# Designing a minibinder against a HIT family protein

The target is a histidine triad (HIT) family protein from Actinomycetes.

Target sequence: MSLYCLENHRTEEQLLRMQDLERRGVCLFCPDGLDEHSGLEPVWRGGSWTIAPNDFPYQGTSLHLLLIPTEHVTDMADLSDEARTGFFDALLFAREKYGLDSYGIGVRNGRCERTGGTIRHLHVHLLVGDPATAAESPVRMRFSSAV

Starting minibinder, 90 residues: GKLTIELDGEEVEFDEAEIRKRAKKIIKEMNVALTEVTMIRSIYLVLFGHLSEKQREKLVENPKLLKKLKKAAKKLAKKFGKDPKKFLKD

The predicted pose of the binder on its target:
Amino acid sequence: MSLYCLENHRTEEQLLRMQDLERRGVCLFCPDGLDEHSGLEPVWRGGSWTIAPNDFPYQGTSLHLLLIPTEHVTDMADLSDEARTGFFDALLFAREKYGLDSYGIGVRNGRCERTGGTIRHLHVHLLVGDPATAAESPVRMRFSSAV
Amino acid sequence: GKLTIELDGEEVEFDEAEIRKRAKKIIKEMNVALTEVTMIRSIYLVLFGHLSEKQREKLVENPKLLKKLKKAAKKLAKKFGKDPKKFLKD
């Protein structure tokens, strides 16, 4: 089964990286890949979820976190009971750590042809806009393939 | 200028002007916020993409080598100016 949806790459360098990881069977968001290959710097791990700031935050955000289940699934419906419960533990941690009460949550759930995702491991985007730049740089998240 | 990095006993040379040019394009292609982090990450992607397939395999096999590439990207970001506006003006 493919680990990456190569068609939705945004740069040639990302494509090369995903191809290399695919050939080696390395998923960037499984625990080993995240620790050894992703370059992400987690701020929290709760047994079933990891939280890390996105290295490439969307335009217009003041904060862009990824909440990533340790389970390799592409569909939230396939999360274990522990992971479903653990999601809200992760969310509450993020709220406390960053003093948040207002944010958007986006998930590219399922097939990348419909969602525009690149990594075939579920990850939840927690997005906080910047009111100072909202007029010219609203936060946007596309849910469709680029091709 | 030129940047040279030693990866697993092999020297790899980069043209700093080409790195700067490509990193600016990556930021536009990715449509991401202009921050110190995205500058460093974009430079890192350029360095990674310059490597041959064989060199990139070494990075996947030995994550310590990734650290060298990340460190080089941070140094270049500092050299290109940490101010995102200056980075894009050229």

The site on the target includes a charged helix bearing Glu13, Arg17, Asp20, Arg23 and Arg24, and a loop running from Asn54 to Gln59. Every structure and outcome here is computed, not measured. Replacements are always in the binder, and each candidate is compared with the baseline, the best design so far.

## Alanine 33 to serine, proline 63 to alanine

Is binding enhanced by Ser33 with Ala63? No, it is predicted to be greatly diminished. In the binder's loop, Ser33 keeps the backbone hydrogen bond to the target's Pro57 and adds a bond to the Tyr58 backbone. In helix 4, Ala63 loses proline's contact with the target's Glu36. The extra bond does not save the pair, though neither replacement can be blamed alone.

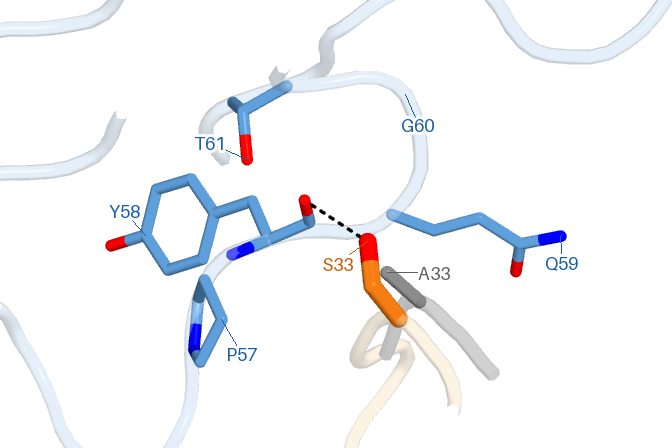
Alanine 33 to serine near the target's Pro57, Tyr58 and Gln59, with the old side chain gray, the new one orange and target residues blue. In every panel, a dashed line is a polar contact in that particular model; only those that persist from model to model count as bonds in the text.

## Asparagine 31 to histidine, glutamate 53 to alanine

What do His31 and Ala53 do to recognition of the target? Predicted recognition suffers. The loop's backbone bond to the target's Gln59 survives with histidine, while Ala53 in helix 3 gives up a salt bridge to the target's Arg23. That loss is the likelier cause.

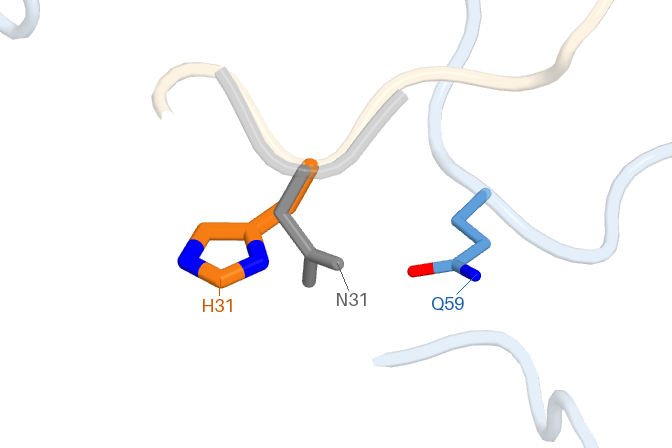
Asparagine 31 to histidine beside the target's Gln59.

## Leucine 45 to asparagine, glutamate 53 to aspartate

How do Asn45 and Asp53 affect the favourability of binding? It goes down sharply in the prediction, with no reliable placement of the binder. Leu45 in helix 2 had rested against the target's Glu13 and Phe56, and Glu53 had reached its Arg23. Both new side chains may fit poorly, one being polar and the other shorter.

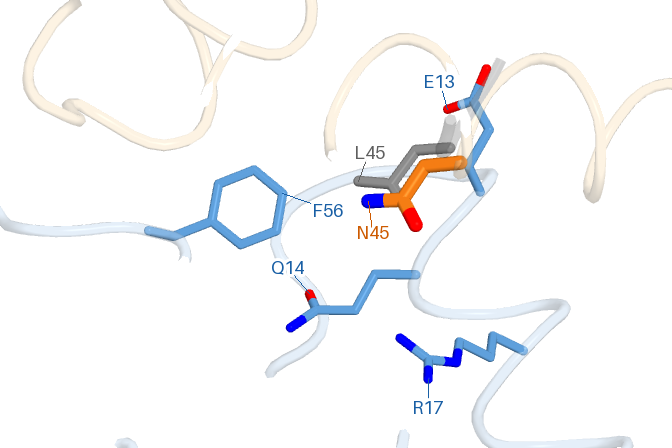
Leucine 45 to asparagine among the target's Glu13, Arg17 and Phe56.

## Leucine 45 to glutamate

Does Glu45 undermine what the baseline does well? No, it is predicted to build on it. Leucine's packing gives way to a salt bridge with the target's Arg17, which plausibly repays the loss. This candidate becomes the baseline.

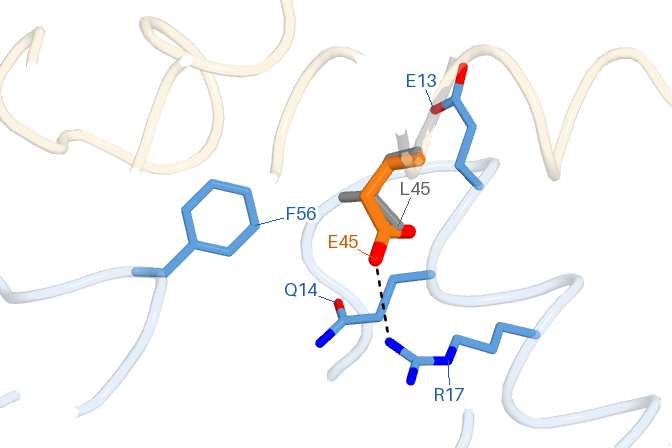
Leucine 45 to glutamate among the target's Glu13, Arg17 and Phe56.

## Threonine 38 to aspartate, glutamate 45 to valine

Do Asp38 and Val45 enhance binding? No, modelled binding is much diminished, and the pose is uncertain. Thr38 in helix 2 had nestled against the target's Phe56 and Pro57, probably an awkward place for a charge. Valine also cannot keep the bridge to the target's Arg17.

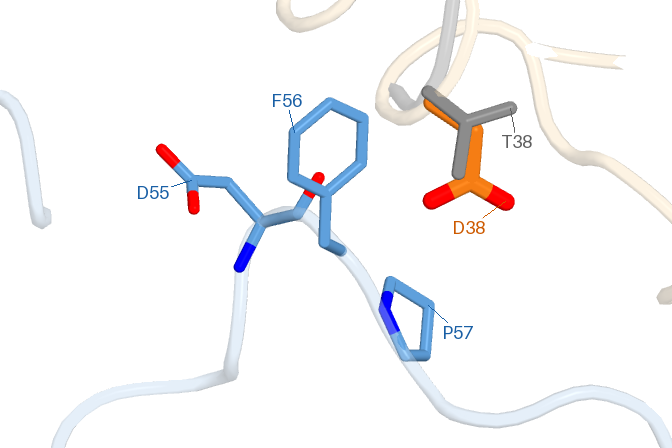
Threonine 38 to aspartate, laid onto the earlier pose, near the target's Asp55, Phe56 and Pro57.

## Asparagine 31 to aspartate, serine 42 to alanine

Can you tell what Asp31 and Ala42 do to recognition? It looks essentially the same in the model. Position 31 still only grazes the target, while Ala42 in helix 2 settles against the target's Phe56, which serine merely brushed. The baseline stays.

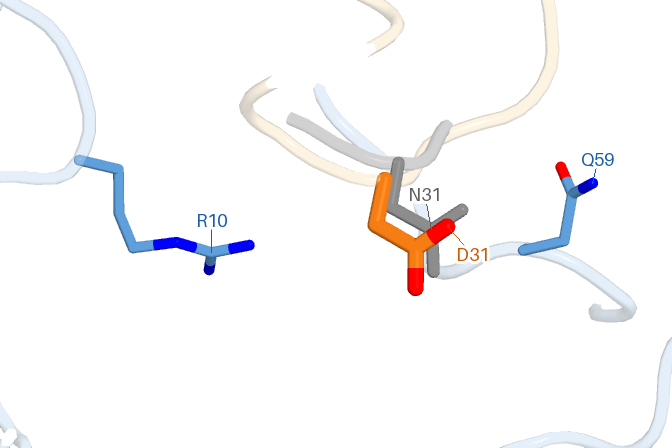
Asparagine 31 to aspartate near the target's Arg10 and Gln59.

## Isoleucine 26 to tyrosine

How does Tyr26 affect the favourability of binding? The computed favourability drops steeply. From helix 1, tyrosine keeps isoleucine's contacts with the target's Thr11 and Glu13 and reaches Phe56. However, the binder's Met30 and Thr38 lose that same ring, so tyrosine may be displacing its neighbours in this setting.

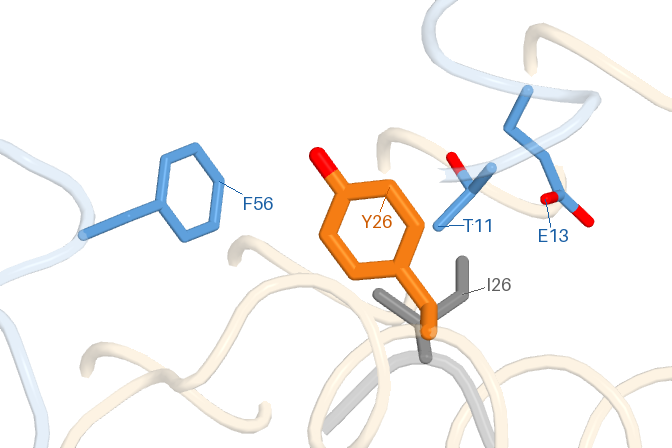
Isoleucine 26 to tyrosine beside the target's Thr11, Glu13 and Phe56.

## Valine 32 to phenylalanine, valine 37 to lysine

Do Phe32 and Lys37 undermine the baseline? Yes, severely, according to a prediction that finds no dependable pose. Val32 in the loop had touched the target's Phe56, and Val37 in helix 2 its Asp55. Lysine could complement that acid, but the larger ring may crowd the loop.

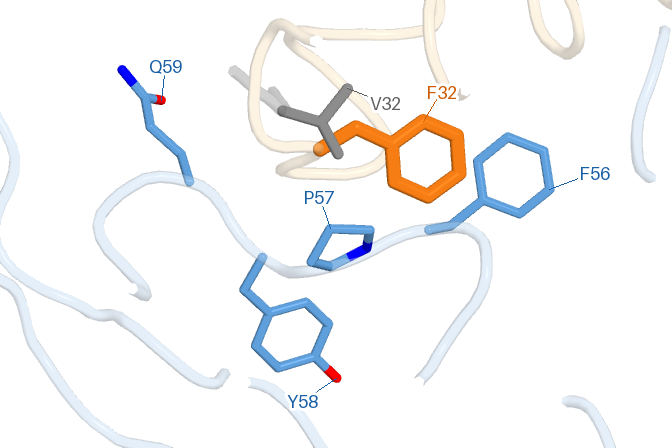
Valine 32 to phenylalanine near the target's Phe56, Pro57 and Tyr58.

## Valine 32 to glutamine, glycine 49 to lysine

Is binding enhanced by Gln32 with Lys49? No, it is expected to be far weaker, with no settled pose. Glutamine puts a polar group where valine met the target's Phe56. Gly49 in helix 2 had skimmed the target's Glu13 and Leu16, perhaps leaving little room for lysine.

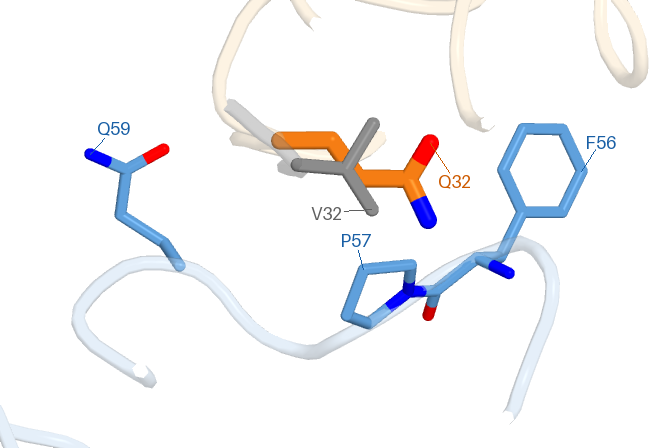
Valine 32 to glutamine, laid onto the earlier pose, near the target's Phe56, Pro57 and Gln59.

## Arginine 22 to tyrosine, arginine 41 to glutamate

What happens to recognition with Tyr22 and Glu41? Predicted recognition suffers badly, and the binder's position becomes unclear. Arg22 in helix 1 had formed a salt bridge with the target's Glu13, and Arg41 in helix 2 with its Asp55. Neither replacement can do so, and Glu41 may repel Asp55.

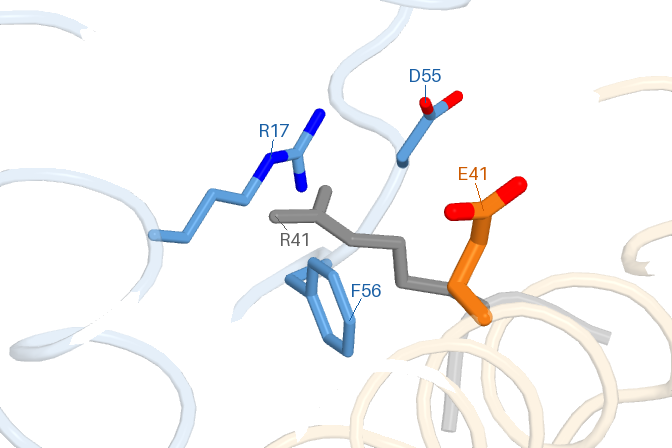
Arginine 41 to glutamate near the target's Arg17, Asp55 and Phe56.

## Isoleucine 26 to tyrosine, glutamate 45 to methionine

How is the favourability of binding affected by Tyr26 with Met45? It goes up in the prediction. Tyr26 again meets the target's Thr11, Glu13 and Phe56. Met45 trades the salt bridge for packing against the target's Glu13, Arg17 and Phe56, and the binder's Arg41 gains a hydrogen bond to the Asp55 backbone.

Only methionine separates this candidate from the earlier tyrosine one, so it makes the difference when Tyr26 is present. Its flexible, nonpolar chain may complete a cluster around the target's Phe56. Both replacements enter the baseline.

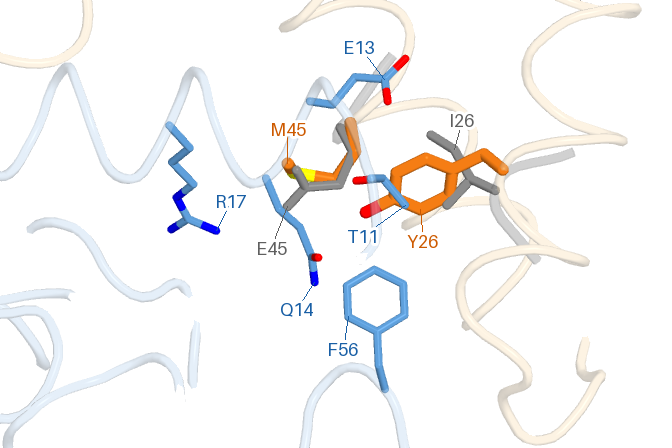
Glutamate 45 to methionine and isoleucine 26 to tyrosine around the target's Thr11, Glu13, Arg17 and Phe56.

## Valine 37 to histidine

Does histidine here undermine the baseline? No, it keeps pace in the model. Valine had no lasting contact, whereas histidine hydrogen-bonds to the target's Asp55. The binder's Arg41 swaps its backbone bond to Asp55 for a salt bridge, and its Met45 loses the target's Arg17. Gains and losses seem to cancel, and valine stays.

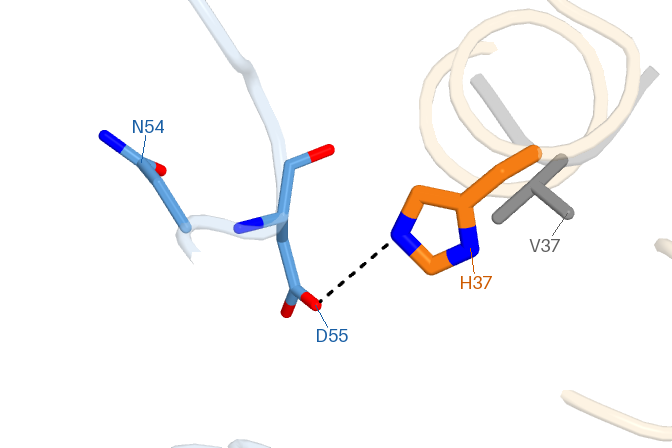
Valine 37 to histidine beside the target's Asn54 and Asp55.

## Glutamate 29 to asparagine, glutamate 57 to tryptophan

Do Asn29 and Trp57 enhance binding? No, predicted binding is diminished. Position 29 in helix 1 remains at the fringe of the target's Arg10 and Thr11. Trp57 in helix 3 lies against the target's Arg23 and Arg24, which glutamate hardly met. Removing acids near these arginines may cost more than the packing returns.

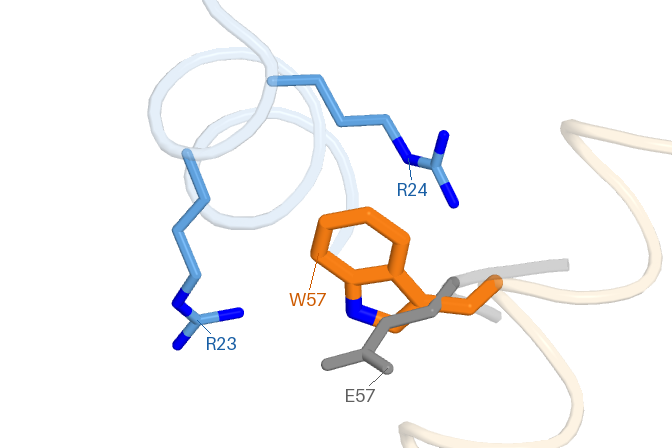
Glutamate 57 to tryptophan beside the target's Arg23 and Arg24.

## Valine 32 to arginine, valine 60 to tyrosine

How do Arg32 and Tyr60 change recognition? It suffers in the model. Tyr60 in helix 3 extends valine's contacts with the target's Asp20 and Arg24 to Leu21 and His37, and hydrogen-bonds to Asp20. Arg32 bonds to the target's backbone at Phe56 and Pro57, but the binder's Ala33 and Arg41 lose their own bonds to that loop. This disturbance may outweigh the gains.

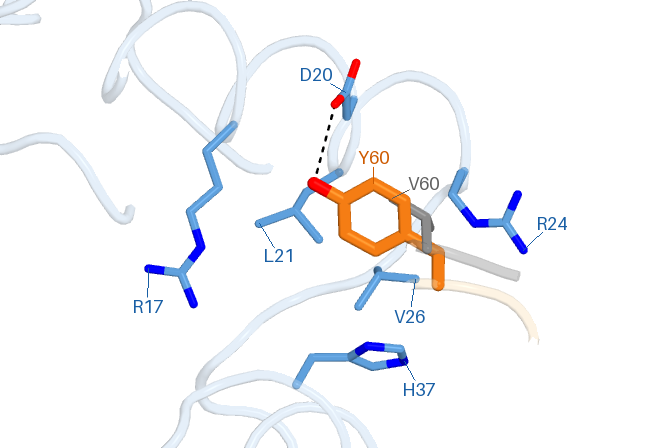
Valine 60 to tyrosine among the target's Asp20, Leu21, Arg24 and His37.

## Arginine 56 to glutamate

What does Glu56 do to the favourability of binding? It is predicted to fall greatly, leaving no trustworthy pose. Arg56 in helix 3 had lain against the target's Leu16 and formed a salt bridge with Asp20. Although the target's Arg23 is also close, pairing with the acid appears to matter more.

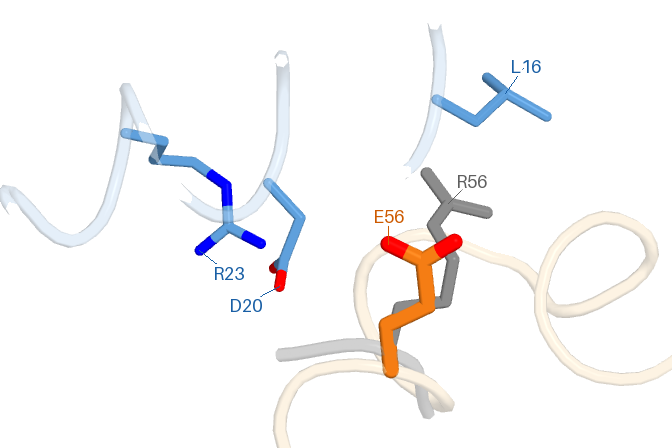
Arginine 56 to glutamate near the target's Leu16, Asp20 and Arg23.

## Glutamate 29 to glycine, glutamate 57 to lysine

Do Gly29 and Lys57 undermine the baseline? Yes, heavily in the prediction, which cannot place the binder with confidence. Both glutamates only brushed the target, so lost contacts explain little. Glycine may loosen helix 1, and lysine may repel the target's Arg23 and Arg24.

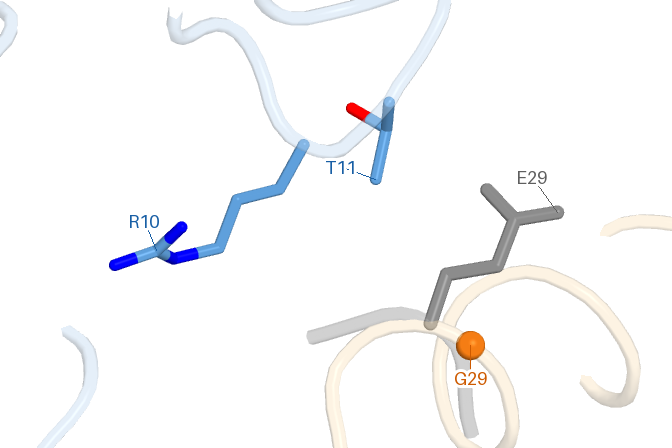
Glutamate 29 to glycine, laid onto the earlier pose, near the target's Arg10 and Thr11.

## Valine 60 to tryptophan, leucine 66 to histidine

Is binding enhanced by Trp60 with His66? Yes, it is predicted to be. Where valine met the target's Asp20 and Arg24, tryptophan also covers Arg17, Leu21 and His37, and hydrogen-bonds to Asp20. The binder's Glu57 gains a salt bridge to the target's Arg23, while its Glu61 loses one to Arg24.

His66 in helix 4 gives up leucine's faint touch on the target's His37. Tryptophan therefore seems the likelier contributor, though it is not tested alone. Both enter the baseline.

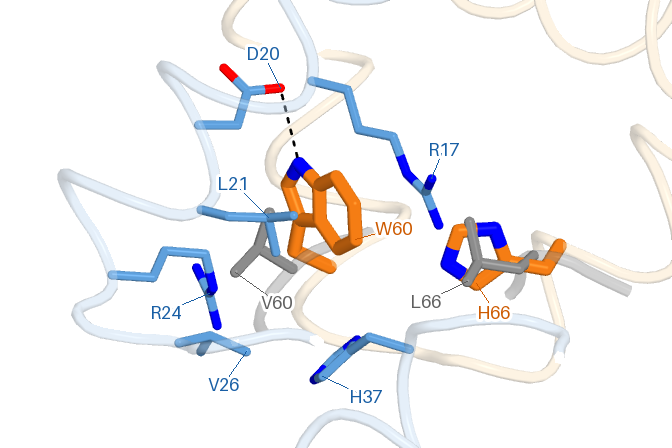
Valine 60 to tryptophan and leucine 66 to histidine, with the target's Arg17, Asp20, Leu21, Arg24 and His37.

## Tyrosine 26 to phenylalanine

What does Phe26 mean for recognition? Predicted recognition looks essentially the same. Phenylalanine keeps the contacts with the target's Thr11, Glu13 and Phe56, suggesting that the hydroxyl adds little. Tyrosine stays.

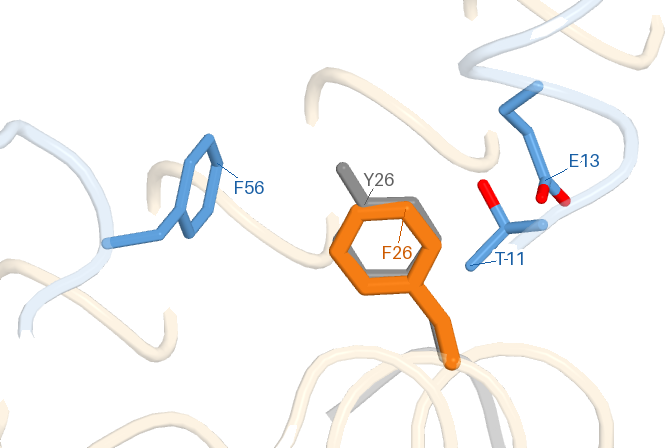
Tyrosine 26 to phenylalanine beside the target's Thr11, Glu13 and Phe56.

## What this target wants from a binder

The best design carries Tyr26, Met45, Trp60 and His66, and is predicted to bind far better than the start, with a confidently modelled interface.

Final sequence: GKLTIELDGEEVEFDEAEIRKRAKKYIKEMNVALTEVTMIRSIYMVLFGHLSEKQREKLWENPKLHKKLKKAAKKLAKKFGKDPKKFLKD

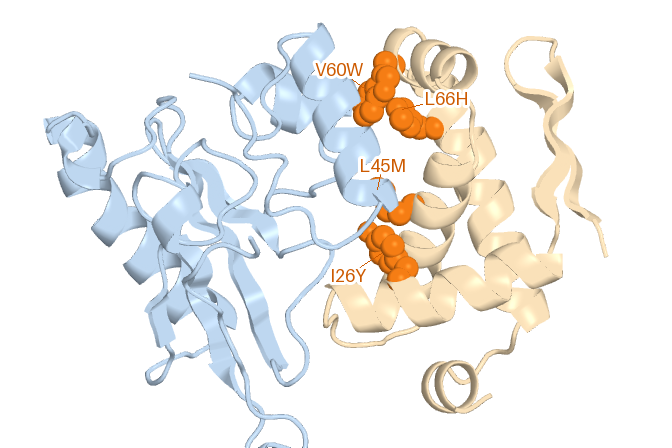
The final complex, with the target pale blue, the binder pale orange and side chains that differ from the start as orange spheres.

The predictions favour nonpolar packing around the target's Phe56 and Pro57, supplied by the binder's Met30, Val32, Thr38 and Met45. Either tyrosine or phenylalanine suits position 26 alongside Met45, but tyrosine with Glu45 is best avoided. Every candidate that replaces Val32 fares worse, although each carries another replacement too.

Along the target's helix, the predictions favour tryptophan at binder position 60 and complementary charges: Arg22 facing the target's Glu13, Arg56 facing Asp20, and Glu53 and Glu57 facing Arg23, with Glu57 also reaching Arg24. At the target's loop, they favour keeping the binder's Arg41 against Asp55 and the backbone bonds from its Asn31 and Ala33. They weigh against reversing these charges, most clearly at position 56, and against adding contacts that displace existing ones.